Mutations in an antibody Fv modelled against an S-protein homolog from Dillenia turbinata

Target, the S-protein homolog (possibly a single domain of it): METTLCAMAIVLVFANLGGKAMGDQIQVRIQNQLGEAMNIKIHCQTREKDLGSKVIAKGEEIEWRTISTKQGLPYYCDVEWNEGNGFRFKAFSSSKGGRCQSECFWGIREGGPLLLNQHKGTWDLMPFNPLPV

Starting Fv, heavy and light chains: VH: EVQLQESGPSLVKPSQTLSLTCSVTGDSIEDDPYSWIRKFPGNKLEYMGYIFGDGKAYYHPSLKSRISITRDTSKNQHYLQLSSVTTEDTATYYCANDNEGYWGEGTLVTVSA VL: DIVLTQSPATLSVTPGDSVSLSCRASQSVDGALHWYQQKSHESPRLLIKYANQLHSGIPSRFSGSGSGTDFTLSINSVETEDFGMYFCQQSLSRPSTFGGGTKLEIK

Structure prediction before any mutation:
């Protein structure tokens, strides 16, 4: 199922077709928003699923769909650019940290990961940790 | 609903290994990173390190040669081990999910001959 | 290590006063500055994350501002339960560090 079609199906189902059942999944997007035009190496995974390492240029993004119910596993992403710059953050959690609305849209900047607040149209800085050794 | 509780000895002799347990209820330790933080006499706080749900850890560089943070997911517990302690390691030790603002009550560990 | 310098060391006020506590970083921490309250024999309580994000369950009389190197925690109309220690913490640069604290006490 294409990510675009699934997102459109979720929106359409809000009207009458059992949107809660069709809304079991949510799109996660992570965009390189570094101030300088540098590539980001990004590696996202759960304890059971590994999305692999990818390199994204400024303005490019990775995306996937995941289960939005409480049974869904959290995704952790390691992000790095240049030697010694980077962080790990939780890109998705269905439990208590879910602050996404219709999607989880992340911007990676030098100061940390920002999550788009779709209600306010603002980018909010979210928790992150040093890369593990 | 999330609760953290530190446990372990309150007195440790110099040169021994300090071992503490953090027991977590109301959350799975596989979902969030968990940290160890200590407060020295005189109100100085030090971030010691953390462990992620995948078992990977980060350590404060000044402690890296003698610190170990591990976990047991079946018990939903994290562990701190600090080897070769001296009296300068006397502090109140906290476990925390500081990203979400959950802290344990803290446990005072005194290092004395 | 990034040094966080909190001032004043002690702040004596009467309930109802409005106060500001300062935290200055030795180098930029962007917006990764957090504020905690700690009362005697208690664990730290998170008040503000990322300079100005009020933590869930914290009264709206608390607010945070600043970026870069200069940060302020404001308490509008101090209440009796607000007396205690206040710490700032930065989480941008490794290792994460804490300030020395400000004691808020009754005048």
């Amino acid at each position: 199922m294409e990510t675009t079609l699934c997102a459109m199906a979720i929106v359409l189902v809000f009207a009458n077709l059992g949107g809660k059942a069709m809304g079991d999944q949510i799109q996660v997007r992570i965009q390189n928003q570094l101030g300088e035009a540098m590539n980001i190496k990004i590696h996202c995974q759960t304890r059971e699923k590994d999305l692999g390492s990818k390199v994204i240029a400024k303005g490019e993004e990775i995306e996937w769909r995941t289960i939005s119910t409480k049974q869904g596993l959290p995704y952790y992403c390691d992000v790095e650019w240049n030697e010694g710059n980077g962080f790990r953050f939780k890109a998705f959690s269905s439990s208590k940290g879910g602050r996404c609305q219709s999607e989880c849209f992340w911007g990676i900047r030098e100061g940390g990961p920002l999550l788009l607040n779709q209600h306010k149209g603002t980018w909010d800085l979210m928790p992150f940790n040093p890369l593990p050794v | 609903e999330v609760q953290l509780q530190e446990s372990g000895p309150s007195l440790v002799k110099p040169s021994q290994t300090l071992s503490l347990t953090c027991s977590v209820t109301g959350d799975s330790i596989e979902d969030d990173p968990y940290s160890w933080i200590r407060k020295f006499p005189g109100n100085k706080l030090e971030y010691m390190g953390y462990i992620f749900g995948d078992g990977k850890a980060y350590y404060h560089p000044s402690l890296k040669s003698r610190i170990s943070i591990t976990r047991d997911t079946s018990k939903n517990q994290h562990y701190l081990q600090l080897s070769s302690v001296t009296t300068e390691d006397t502090a109140t030790y906290y476990c925390a999910n500081d990203n979400e603002g959950y802290w344990g009550e803290g446990t005072l560990v005194t290092v004395s001959a | 290590d990034i040094v966080l310098t909190q001032s004043p060391a002690t702040l004596s006020v009467t309930p109802g006063d409005s106060v500001s506590l300062s935290c200055r970083a030795s180098q930029s921490v962007d917006g990764a500055l957090h504020w905690y309250q700690q009362k005697s024999h208690e664990s730290p309580r998170l008040l503000i994350k990322y300079a100005n994000q009020l933590h869930s369950g914290i009264p709206s009389r608390f607010s945070g501002s600043g970026s870069g190197t200069d940060f302020t925690l404001s308490i509008n109309s101090v209440e009796t339960e607000d007396f205690g220690m206040y710490f700032c913490q930065q989480s941008l640069s490794r290792p994460s560090t804490f300030g020395g604290g400000t004691k808020l006490e009754i005048k």

Residues are numbered sequentially along each chain. All structures and outcomes were computed by a predictive model rather than measured in an assay.

The site combined basic target residues (Arg47, Arg88, Lys90), the neighboring Tyr76, a loop at Gly111, and a largely nonpolar tail from Leu125 to Val133. Acidic residues of heavy-chain CDR-H1 and CDR-H2 paired with the basic side chains, while both chains lay against the tail. Each mutant was built on and compared with the baseline, the best design up to that point.

Mutant 1. Light-chain D30I, in CDR-L1, ranked higher than the starting design. Asp30 had only grazed target Gly111, whereas Ile30 packed against both Glu110 and Gly111. Heavy-chain Asp31 also gained a hydrogen bond to target Ser95. Closer packing and the removal of a negative charge near Glu110 may both have contributed. This mutant became the baseline.

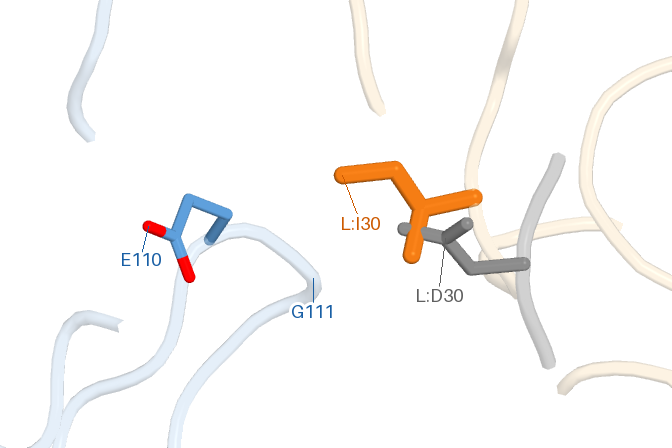
Light-chain D30I beside target Glu110 and Gly111, with the old side chain gray, the new one orange and target residues blue. These views use one predicted model apiece and draw its polar contacts as dashes; a bond that most other predictions lack is treated as absent in the text.

Mutant 2. Heavy-chain N99I, in CDR-H3, was predicted to be harmless. Isoleucine kept the packing on target Pro127 but could not reproduce the asparagine's hydrogen bond to target Asn129. Heavy-chain Asp98 bonded to Asn129 instead, which may have compensated. The baseline retained Asn99.

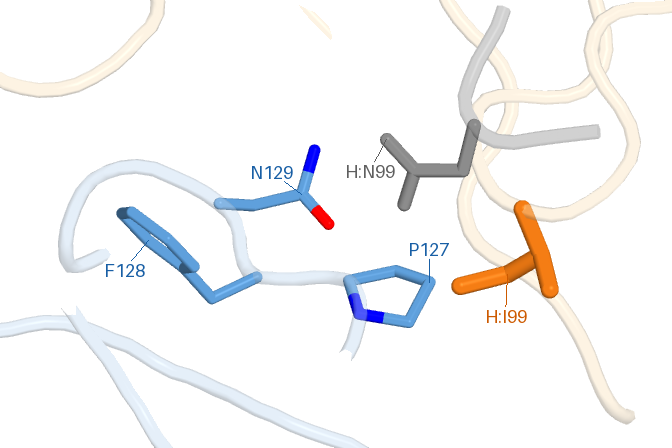
Heavy-chain N99I with target Pro127, Phe128 and Asn129.

Mutant 3. With heavy-chain Y58W, in CDR-H2, computed binding stayed about the same. Tryptophan rested on target Pro130 as tyrosine had. Aromatic rings pack well against proline, but the larger ring found no additional partner and was not adopted.

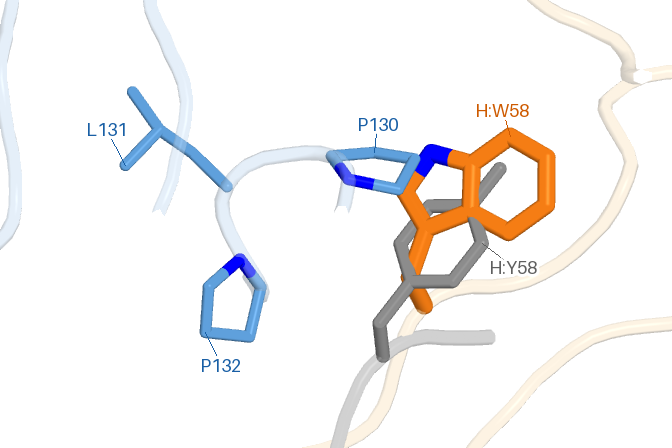
Heavy-chain Y58W with target Pro130, Leu131 and Pro132.

Mutant 4. Heavy-chain Y58F also ranked level with the baseline. The ring, now without its hydroxyl, no longer packed on target Pro130 and only brushed Pro132, suggesting that the original contact contributed little. Tyr58 stayed.

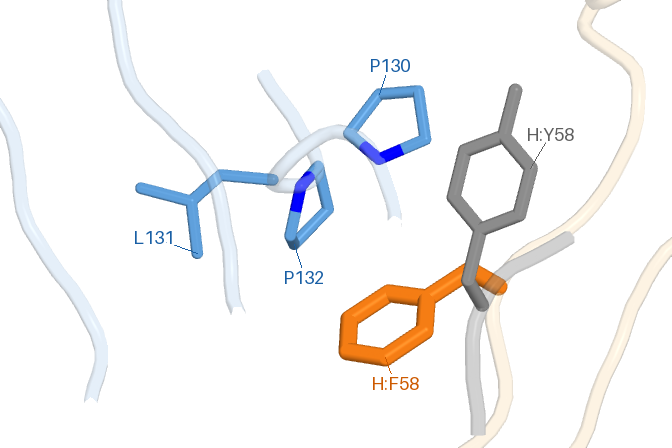
Heavy-chain Y58F with target Pro130, Leu131 and Pro132.

Mutant 5. Heavy-chain F52M, in CDR-H2, left computed binding essentially unchanged. Phe52 had packed against target Tyr76, Arg88 and Asn129. The flexible, nonpolar methionine preserved the contacts with Tyr76 and Arg88, apparently an adequate substitute for the ring. It was not carried forward.

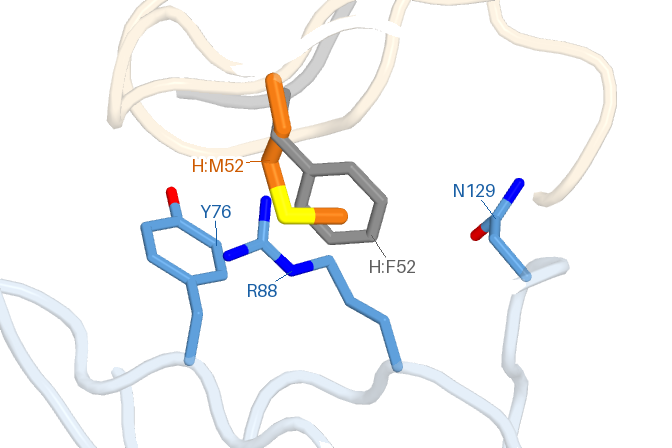
Heavy-chain F52M with target Tyr76, Arg88 and Asn129.

Mutant 6. Heavy-chain F52T was likewise predicted to be harmless. The short threonine lost target Tyr76 and Asn129, kept Arg88 and picked up Pro132, while heavy-chain Glu30 and Asp31 gained contacts with target Arg47. Position 52 thus seemed to require neither a ring nor a large side chain. Phe52 remained in the baseline.

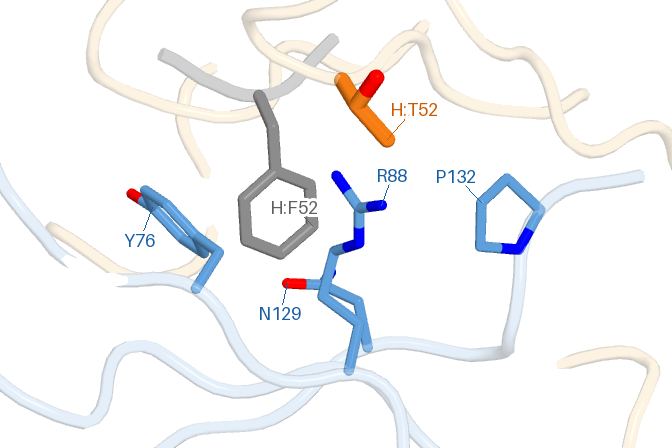
Heavy-chain F52T with target Tyr76, Arg88, Asn129 and Pro132.

Mutant 7. Heavy-chain Y50A, in CDR-H2, ranked about the same as the baseline. Tyr50 had packed on target Asn129 and Pro130 and hydrogen-bonded to the Pro130 backbone; alanine made no persistent contact. Heavy-chain Asp31 gained a salt bridge to target Lys90, and heavy-chain Asp98 replaced Asn99 as the hydrogen-bond partner of Asn129. These shifts may have offset the loss. Tyr50 was kept.

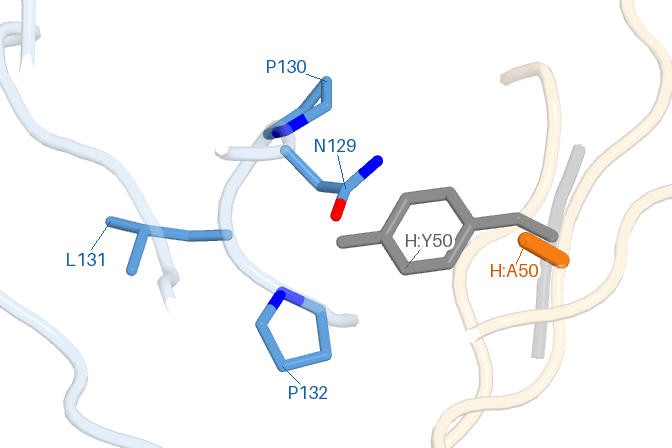
Heavy-chain Y50A with target Asn129, Pro130, Leu131 and Pro132.

Mutant 8. For heavy-chain D27N, in CDR-H1, computed binding held steady. The neutral amide gave up the salt bridge between Asp27 and target Lys96, and heavy-chain Asp32 lost its bridge to the same lysine. Ion pairs exposed to water often contribute little, which may have been the case here. The baseline was unchanged.

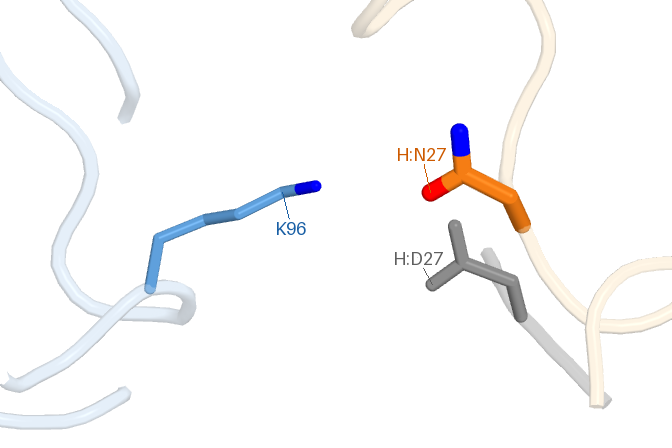
Heavy-chain D27N with target Lys96.

Mutant 9. Heavy-chain A57P, in CDR-H2, had no appreciable effect on rank. Proline, like alanine, made only glancing contact with target Pro132 and Val133. Its backbone constraint was apparently tolerated but offered no advantage, and it was set aside.

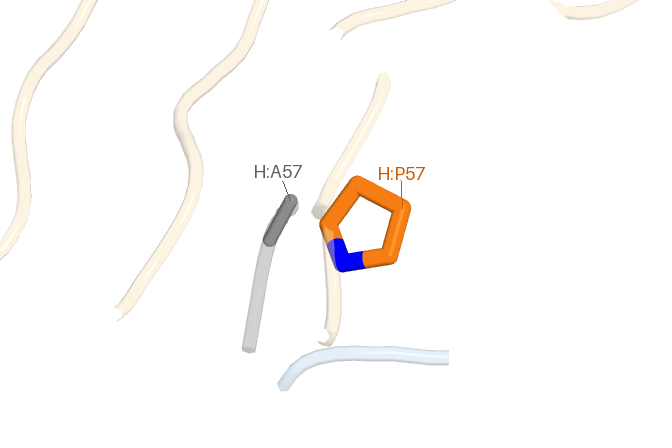
Heavy-chain A57P, with no target residue close enough to be drawn.

Mutant 10. Heavy-chain D27L was predicted to be neutral. Leucine found no lasting target contact, and the salt bridges from heavy-chain Asp27 and Asp32 to target Lys96 again disappeared. With polar and nonpolar replacements both tolerated, this charge pairing appeared dispensable. The baseline kept Asp27.

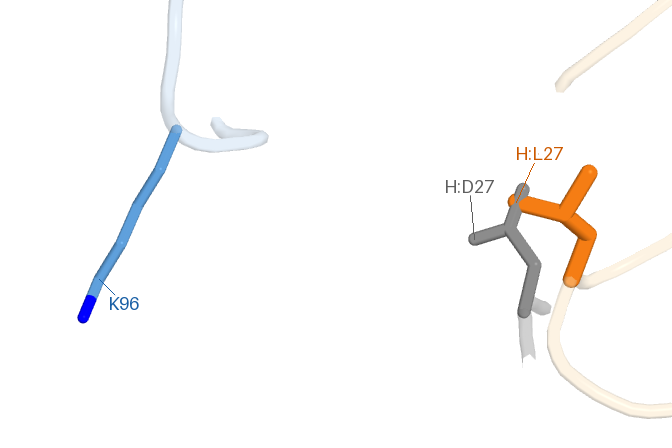
Heavy-chain D27L with target Lys96.

Mutant 11. Computed binding went up with heavy-chain A57M. Where Ala57 had merely skimmed the target's tail, Met57 formed a backbone-to-backbone hydrogen bond with Val133. Alanine had made that bond in the starting design, so any role for the methionine side chain was probably indirect. Elsewhere, heavy-chain Glu30 and Asp31 engaged target Arg47 and heavy-chain Asp32 bonded to target Tyr76, while contacts with target Ser95 and Lys96 were lost. The mutant, carrying light-chain D30I and heavy-chain A57M, became the baseline.

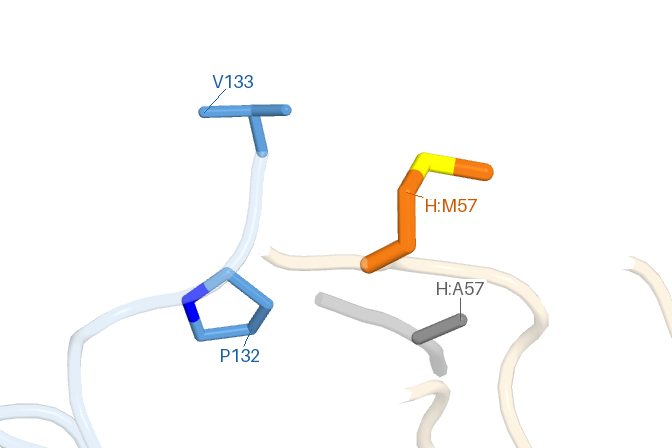
Heavy-chain A57M with target Pro132 and Val133.

Mutant 12. Heavy-chain P33Y, in CDR-H1, was predicted to be harmful. Pro33 had packed against target Tyr76 and Asn129, but tyrosine kept only Asn129. Heavy-chain Tyr50, Lys56 and Tyr58 also lost packing along the target's tail, although the light chain gained contacts there. The bulky ring, or the loss of proline's rigidity, may have disturbed the fit of the heavy-chain loops. Pro33 was retained.

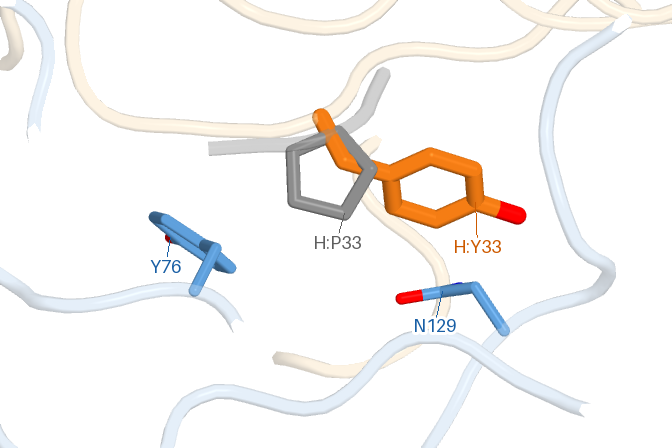
Heavy-chain P33Y with target Tyr76 and Asn129.

Mutant 13. Light-chain I30H ranked alongside the baseline. Ile30 packed only on target Gly111 in this baseline, and histidine reached Glu110 as well. Its parity with isoleucine suggested that the position favored a non-acidic side chain able to pack on this loop, not necessarily an aliphatic one. Ile30 stayed.

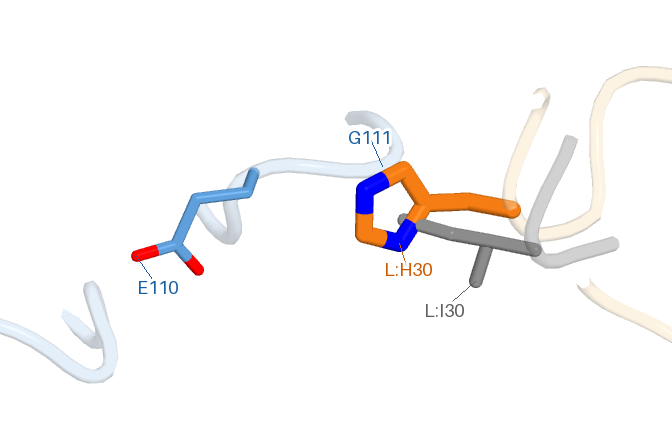
Light-chain I30H with target Glu110 and Gly111.

Mutant 14. Computed binding went down sharply with heavy-chain D54R, in CDR-H2. Asp54 had formed a salt bridge with target Arg88; arginine placed a positive charge there instead. It packed on target Tyr76 and hydrogen-bonded to the backbone of target Gln45, but heavy-chain Pro33, Tyr50 and Lys56 each lost packing. Exchanging attraction for repulsion was the likeliest cause of the drop, particularly with heavy-chain Lys56 already near Arg88 in the starting design. The mutant was discarded.

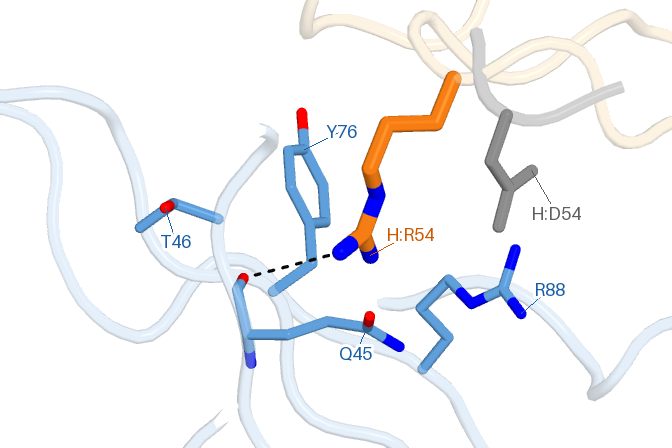
Heavy-chain D54R with target Gln45, Thr46, Tyr76 and Arg88.

Mutant 15. Light-chain G31V, in CDR-L1, was predicted to be harmless. Valine added nonpolar bulk but, like glycine, hardly reached target Leu125. Contacts of heavy-chain CDR-H1 shifted from target Arg47 and Pro74 toward Lys90 and Lys96 with no evident net effect. Gly31 was kept.

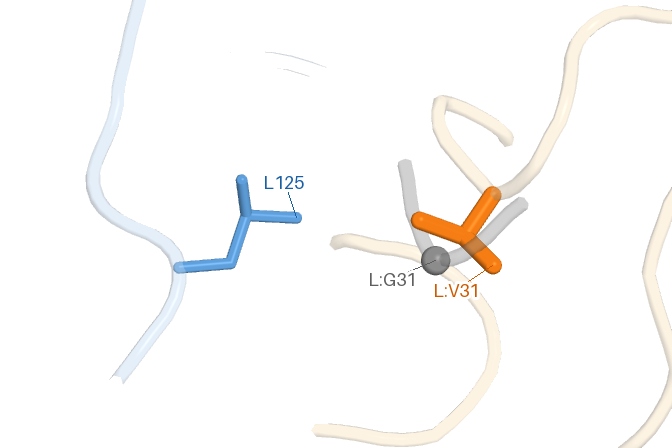
Light-chain G31V with target Leu125.

Mutant 16. Heavy-chain D98Q, in CDR-H3, ranked higher than the baseline. Neither aspartate nor glutamine held a stable contact with the target, so the contacts did not explain the gain. Removing the charge may have affected the loop's conformation or electrostatics. The mutation was carried forward.

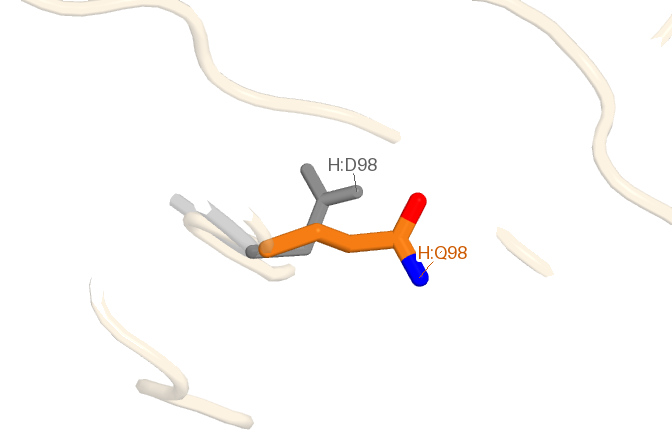
Heavy-chain D98Q, with no target residue near enough to be drawn.

Mutant 16 was the best design overall. It combined light-chain D30I with heavy-chain A57M and D98Q, ranked far higher than the starting design, and had a confidently predicted interface.

Final Fv: VH: EVQLQESGPSLVKPSQTLSLTCSVTGDSIEDDPYSWIRKFPGNKLEYMGYIFGDGKMYYHPSLKSRISITRDTSKNQHYLQLSSVTTEDTATYYCANQNEGYWGEGTLVTVSA VL: DIVLTQSPATLSVTPGDSVSLSCRASQSVIGALHWYQQKSHESPRLLIKYANQLHSGIPSRFSGSGSGTDFTLSINSVETEDFGMYFCQQSLSRPSTFGGGTKLEIK

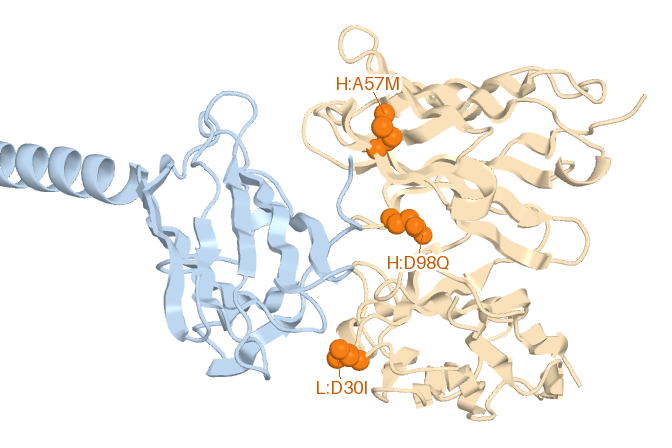
The whole final complex, with the target pale blue, the binder pale orange and side chains that differ from the start as orange spheres.

The predictions favored a binder that presented acidic side chains to the target's basic patch and packed along its tail. The strongest evidence concerned heavy-chain position 54, where aspartate paired with target Arg88, followed by position 33, where the compact proline lay against target Asn129. At light-chain position 30, isoleucine or histidine suited the target's Glu110–Gly111 loop better than aspartate. Methionine was favored at heavy-chain position 57, beside target Val133, and glutamine at position 98, although the role of either side chain remained unclear.

In the final model, heavy-chain Glu30 and Asp31 also paired with target Arg47, heavy-chain Asp32 paired with target Lys90, and light-chain Tyr50 lay along target Leu125 to Phe128. These positions were not mutated, so their importance was inferred from contacts alone. Heavy-chain positions 27, 50, 52, 58 and 99 and light-chain position 31 tolerated the individual substitutions tried. The features the predictions disfavored were a positive charge facing Arg88 from heavy-chain position 54, a bulky ring in place of heavy-chain Pro33, and an acidic side chain beside target Glu110.